The target was the antibiotic biosynthesis monooxygenase from Pseudomonadota, or possibly one domain of it.

Target sequence: MDEENFLKAWQDDAHFMKQQPGFISTQLHRAVGESPTYLNYAVWDTMADFRAAFSHPEFRAKLSAYPTSAVASPHLFQKVAVPGICVA

Starting minibinder sequence: VSLEELAKNGRYVSIRIRFEPDDDDPDGKRFRLEITLLDPDGRLVTVSFSFDLDEAADVLDIILSMLMKPSPDENEPVIFVWRFTLFEDN

Predicted structure:
Amino acid sequence: MDEENFLKAWQDDAHFMKQQPGFISTQLHRAVGESPTYLNYAVWDTMADFRAAFSHPEFRAKLSAYPTSAVASPHLFQKVAVPGICVA
Amino acid sequence: VSLEELAKNGRYVSIRIRFEPDDDDPDGKRFRLEITLLDPDGRLVTVSFSFDLDEAADVLDIILSMLMKPSPDENEPVIFVWRFTLFEDN
């Protein structure tokens, strides 16, 4: 299992992202149980700041470090207000 | 369905990036973009595209356009989620 190699690649990726304008926070999660799944949840000040970081040549170069066992699925979200439950 | 049509017209359902060895460069990596989407006829279709680092700038720009709603407000906060699954024996 390439978990150690994955964590090193993600650490390097996250190290770069933490220094970009507009970066707020990041947290890596591991699925409970036997699923070999990880979730990175990252908060950015603006969509424009995220776009600039995601388009950065150094970020693109770091993609090579991920192990071939990995499959990555990206998403962008905005907060949604649901009355009585959560705020945007 | 081409990447250009997806950027313009498609409604994506999921995007996946696989990391692959480069058969022509043992030290290099290739990538595979797999997109599941609803086509204009309402059918689920999965398409895939292979690319390398030289092509990555154009491919990642298309991924961004698919992930971003067509919104004029680039000043709003955003949450980026990246889910990874590690498959044994890849």

All structures and binding effects described here were computed, and none was measured in an experiment.

The first step changed binder leucine 53 to glutamine, methionine 68 to histidine and tryptophan 82 to tyrosine, and was predicted to be neutral. His68 and Tyr82 hydrogen-bonded to target Arg51 and Trp10, respectively, perhaps offsetting lost nonpolar contacts with target Leu76 and Phe59. The starting design remained the baseline.

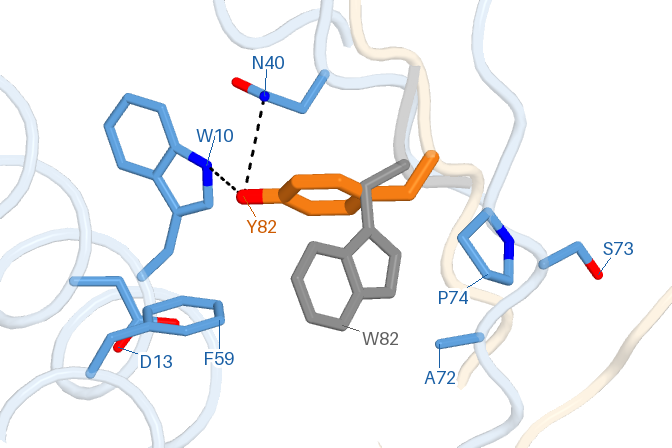
Tryptophan 82 to tyrosine, with the old side chain gray, the new one orange, and target residues including Trp10 and Phe59 blue. Here and below, any dashes link polar atoms that lie close in one sampled model; some don't hold up in repeat predictions, and the text doesn't count them.

Predicted affinity fell with isoleucine 15 to threonine, methionine 68 to phenylalanine and glutamate 74 to aspartate. The shorter Asp74, in a binder loop, lost the salt bridge to target Arg51 and hydrogen bonds to target Ala48, a plausible cause.

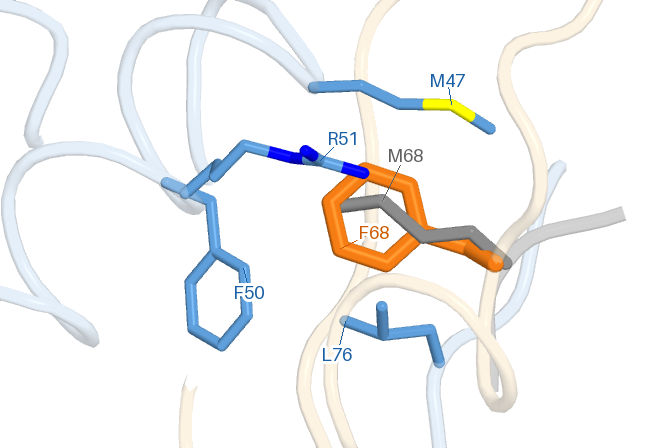
Methionine 68 to phenylalanine, near target Met47, Arg51 and Leu76.

Alanine 57 to glycine, isoleucine 79 to valine and phenylalanine 80 to arginine came out behind in the prediction. In the binder's fourth strand, Arg80 hydrogen-bonded to target Asn40 but lost contact with target Phe54 and Pro74. A charge probably suited this nonpolar patch poorly, and glycine may have destabilized the binder's second helix.

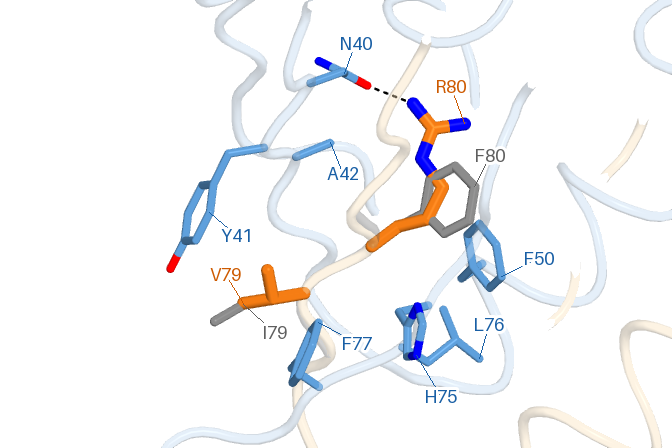
Phenylalanine 80 to arginine and isoleucine 79 to valine, with target Asn40, Tyr41 and Phe50.

Computed binding held roughly level with phenylalanine 31 to leucine, alanine 57 to glutamine and methionine 68 to phenylalanine. The helical Phe68 added contact with target Phe50, while the smaller Leu31 no longer reached target Leu63, so gain and loss may have cancelled.

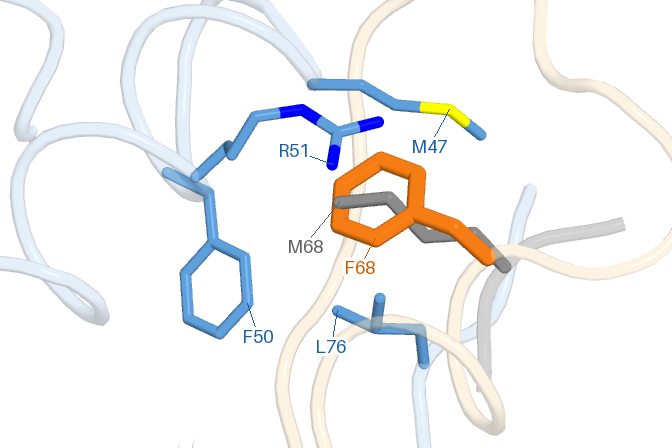
Methionine 68 to phenylalanine, with target Met47, Phe50 and Arg51.

With phenylalanine 31 to tyrosine, threonine 85 to valine and phenylalanine 87 to leucine, predicted affinity rose, and this design became the baseline. Tyr31 and Leu87 preserved packing against target Leu63 and Val71, respectively. Val85 kept its backbone pairing but lost a hydrogen bond to target Thr37. Elsewhere, binder Tyr12 gained contact with target His75, but the contacts did not clearly explain the gain.

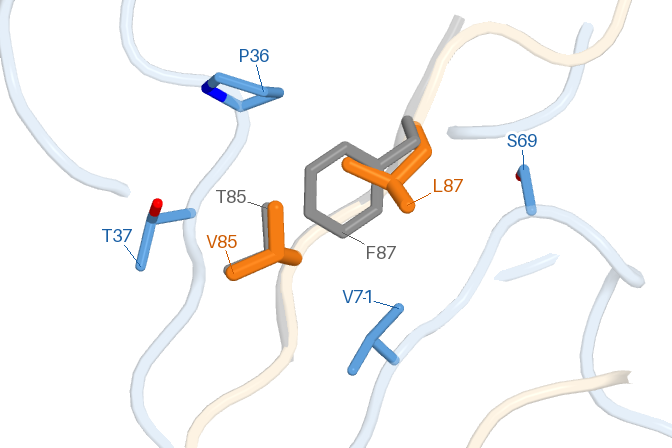
Threonine 85 to valine and phenylalanine 87 to leucine, near target Thr37 and Val71.

The next step, leucine 64 to phenylalanine, proline 77 to arginine and arginine 83 to glutamate, was predicted to be deleterious. Arg77, in a loop, formed a salt bridge with target Asp45. However, Phe64 lost contact with target Arg51 and Glu83 with target Leu39, suggesting a poorer fit along both helix and strand.

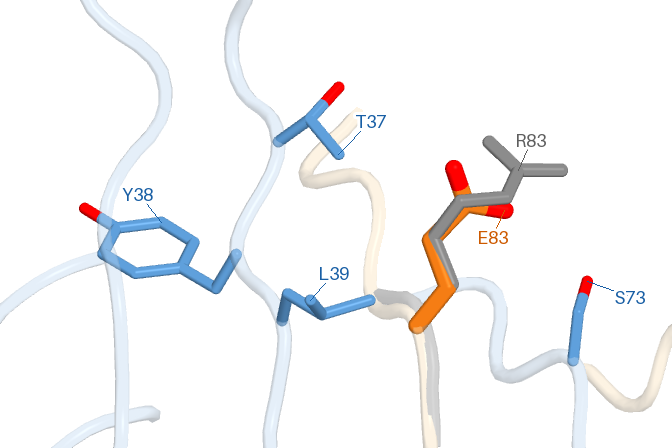
Arginine 83 to glutamate, beside target Thr37, Leu39 and Ser73.

Glutamate 76 to alanine, proline 77 to arginine and phenylalanine 80 to leucine left predicted affinity about the same. Ala76 retained the backbone hydrogen bond to target Met47, and Arg77 again paired with target Asp45. Leu80 stayed against target Phe50 and Leu76 while losing target Phe54 and Pro74, so a smaller hydrophobic residue appeared tolerable.

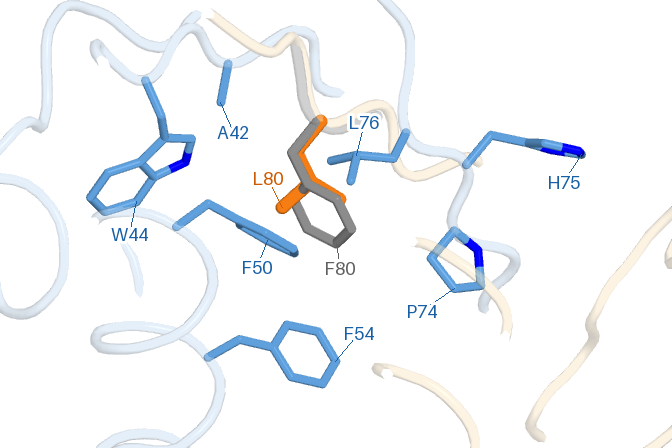
Phenylalanine 80 to leucine, among target Phe50, Phe54, Pro74 and Leu76.

Computed binding went down with lysine 29 to arginine, glutamate 74 to aspartate and isoleucine 79 to aspartate. Asp79 gained a hydrogen bond to target Tyr41 and a salt bridge to target Lys79. Asp74 kept its salt bridge this time but lost a hydrogen bond to target Ala48, and binder Leu60 separated from target Phe54. These losses may have outweighed the gains.

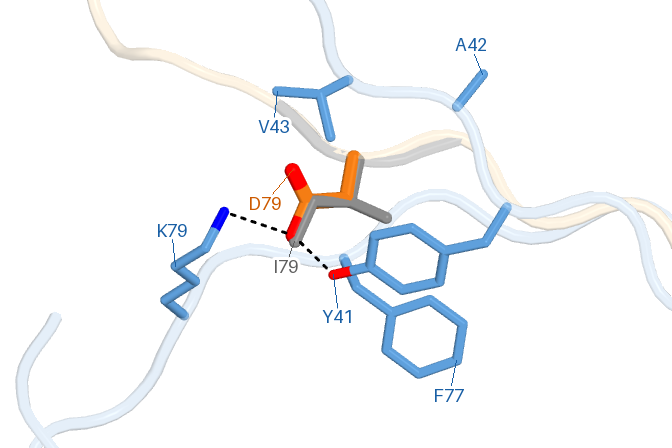
Isoleucine 79 to aspartate, with target Tyr41, Phe77 and Lys79.

Changing valine 13 to alanine, leucine 60 to methionine and proline 77 to arginine was predicted to be neutral. Met60 lay against target Phe54 and Arg60, as leucine had. Arg77 bonded to target Asp45, while Ala13 lost a backbone hydrogen bond to target His75.

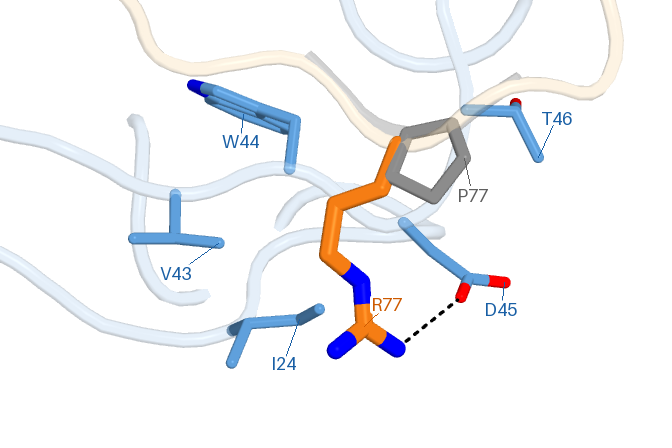
Proline 77 to arginine, near target Ile24, Val43 and Asp45.

Phenylalanine 19 to leucine, lysine 29 to phenylalanine and leucine 64 to glutamine came out about even in the prediction. Leu19 and Phe29 both touched target Thr68. Gln64 gave up packing against target Phe50 and Arg51, but its amide hydrogen-bonded to target Arg60, possibly compensating.

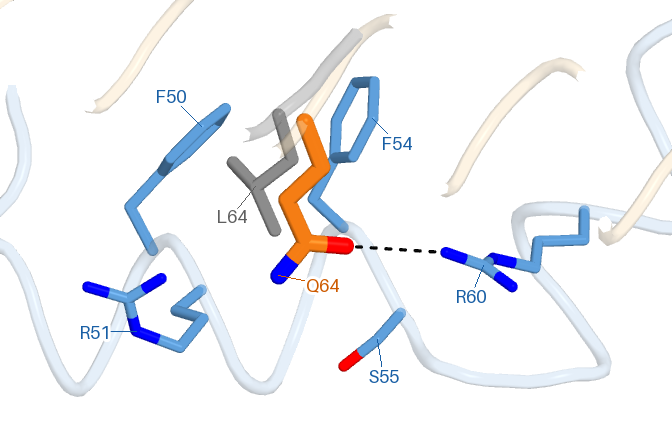
Leucine 64 to glutamine, with target Phe50, Phe54 and Arg60.

Arginine 16 to asparagine, aspartate 61 to glutamate and glutamate 74 to arginine were together expected to hurt binding. Arg74 lost the loop's bonds to target Met47, Ala48 and Arg51, consistent with repulsion between the two arginines. Glu61 also exchanged a salt bridge with target Arg60 for a hydrogen bond to target Ser55.

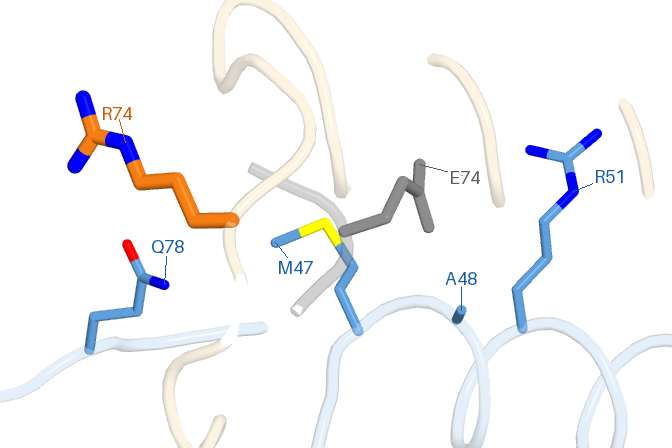
Glutamate 74 to arginine, near target Met47, Ala48 and Arg51.

Lysine 29 to arginine, isoleucine 79 to aspartate and phenylalanine 80 to leucine came out ahead in the prediction and were carried into the baseline. Asp79 bonded to target Tyr41 and Lys79, Leu80 rested against target Phe50 and Leu76, and Arg29 preserved a hydrogen bond to the backbone of target Ser64. The earlier variant containing Arg29 and Asp79 differed only in having Asp74 and Phe80, so retaining Glu74, introducing Leu80, or both apparently made the difference.

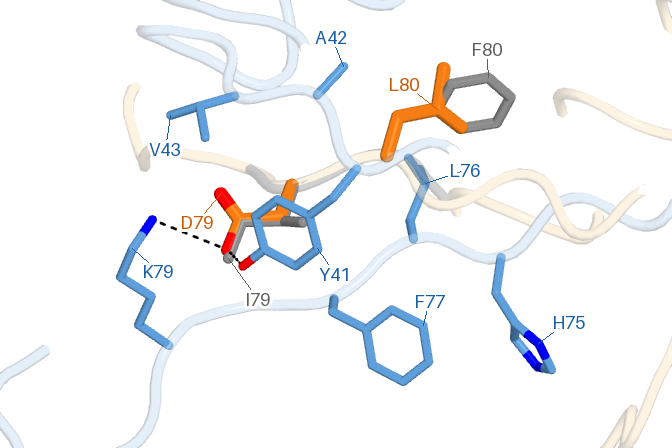
Phenylalanine 80 to leucine and isoleucine 79 to aspartate, with target Tyr41, Leu76 and Lys79.

After alanine 56 to lysine, leucine 60 to alanine and glutamate 88 to glutamine, predicted affinity fell. Lys56 and Gln88 only grazed the target. The likelier cause was the short Ala60 side chain, which could no longer reach from the helix to target Phe54.

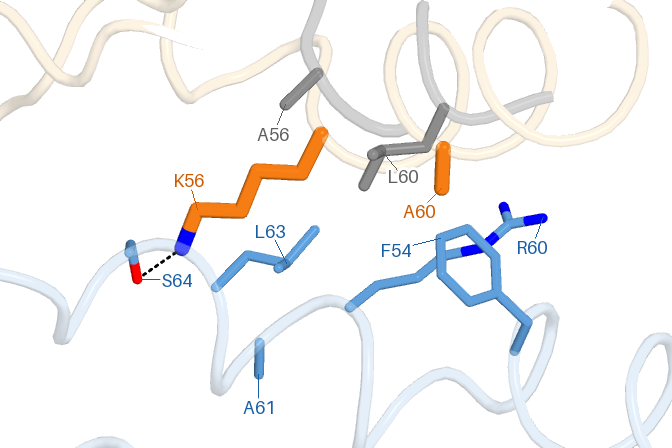
Leucine 60 to alanine and alanine 56 to lysine, near target Phe54 and Arg60.

Serine 14 to threonine, alanine 57 to glutamine and proline 77 to arginine were predicted to be deleterious in combination. Gln57 added a hydrogen bond to target Arg60, and Arg77 engaged target Asp45. However, binder Val78 lost contact with target Phe50 and binder Asp79 lost its salt bridge, suggesting that the adjoining strand had shifted.

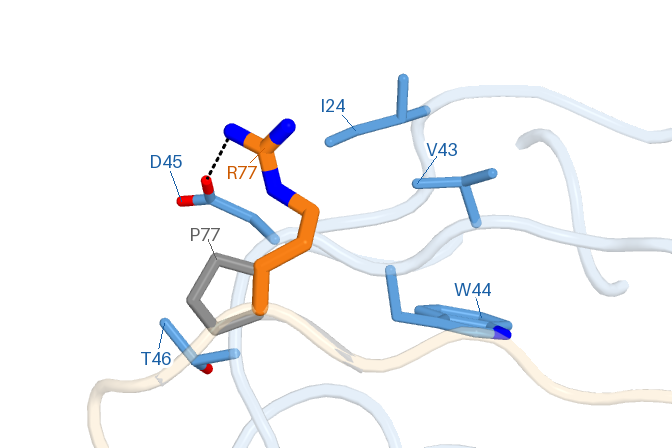
Proline 77 to arginine, beside target Val43, Trp44 and Asp45.

Computed binding went down sharply with phenylalanine 19 to histidine, valine 78 to isoleucine and phenylalanine 84 to glutamate. Glu84 lost packing against target Trp10 and Tyr38, and placing a charge among aromatic rings was probably costly. Ile78 also lost contact with target Phe50, and the binder's first strand shed hydrogen bonds to target Ser73 and His75, so no single cause was isolated.

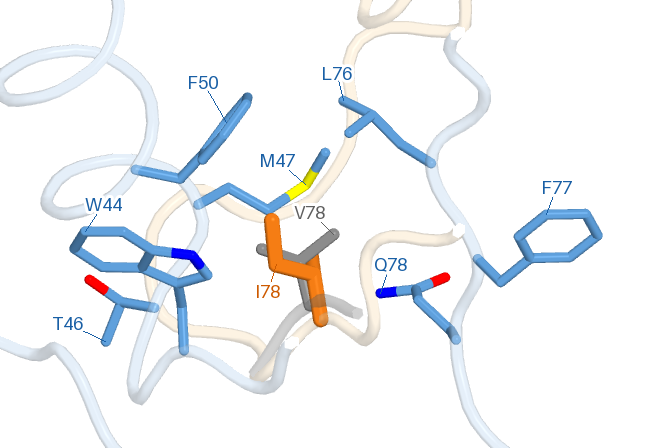
Valine 78 to isoleucine, among target Trp44, Met47, Phe50 and Leu76.

Aspartate 79 to glutamate, phenylalanine 84 to tryptophan and valine 85 to leucine came out behind in the prediction. The longer Glu79 kept the hydrogen bond to target Tyr41 but not the salt bridge to target Lys79. Trp84 contacted target Tyr66 and Ala70 in place of target Trp10 and Tyr38, perhaps because its larger ring fitted the original site poorly.

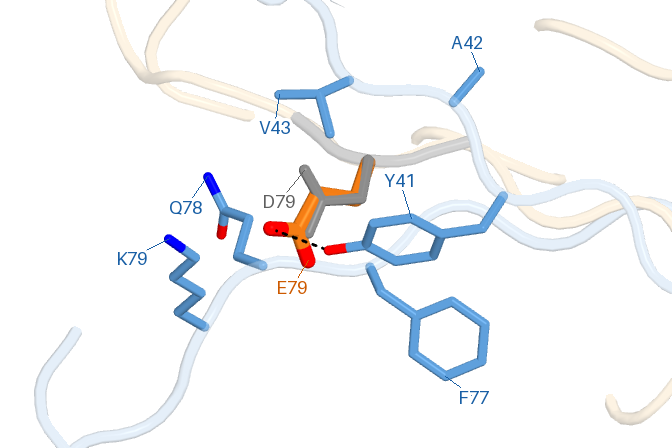
Aspartate 79 to glutamate, with target Tyr41, Val43 and Lys79.

The best design in the predictions differed from the start at Arg29, Tyr31, Asp79, Leu80, Val85 and Leu87.

Final sequence: VSLEELAKNGRYVSIRIRFEPDDDDPDGRRYRLEITLLDPDGRLVTVSFSFDLDEAADVLDIILSMLMKPSPDENEPVDLVWRFVLLEDN

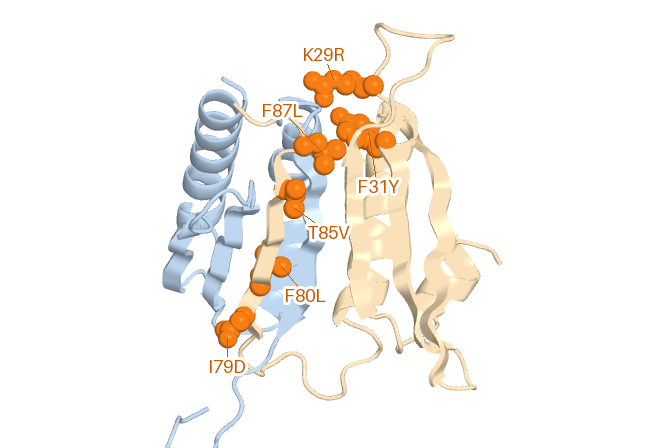
The final complex, with the target pale blue, the binder pale orange and side chains that differ from the start as orange spheres.

Overall, the predictions favored a binder strand, residues 78 to 86, whose backbone paired with target strands on both sides. Although substitutions were never tested singly, the preferred designs placed Val78 and Leu80 against target Phe50 and Leu76, and Phe84 among target Phe6, Trp10 and Tyr38. On the helix, a sizeable hydrophobic residue at position 60, leucine or methionine, covered target Phe54. Acidic side chains appeared to need the appropriate length: glutamate at 74 for target Arg51, and aspartate at 79 for target Tyr41 and Lys79. The predictions disfavored designs with a charge at binder position 80 or 84, tryptophan at 84, alanine at 60, or a shorter or positive residue at 74. Extra salt bridges were not sufficient, since binder Arg77 always formed one but never appeared in a design with higher predicted affinity.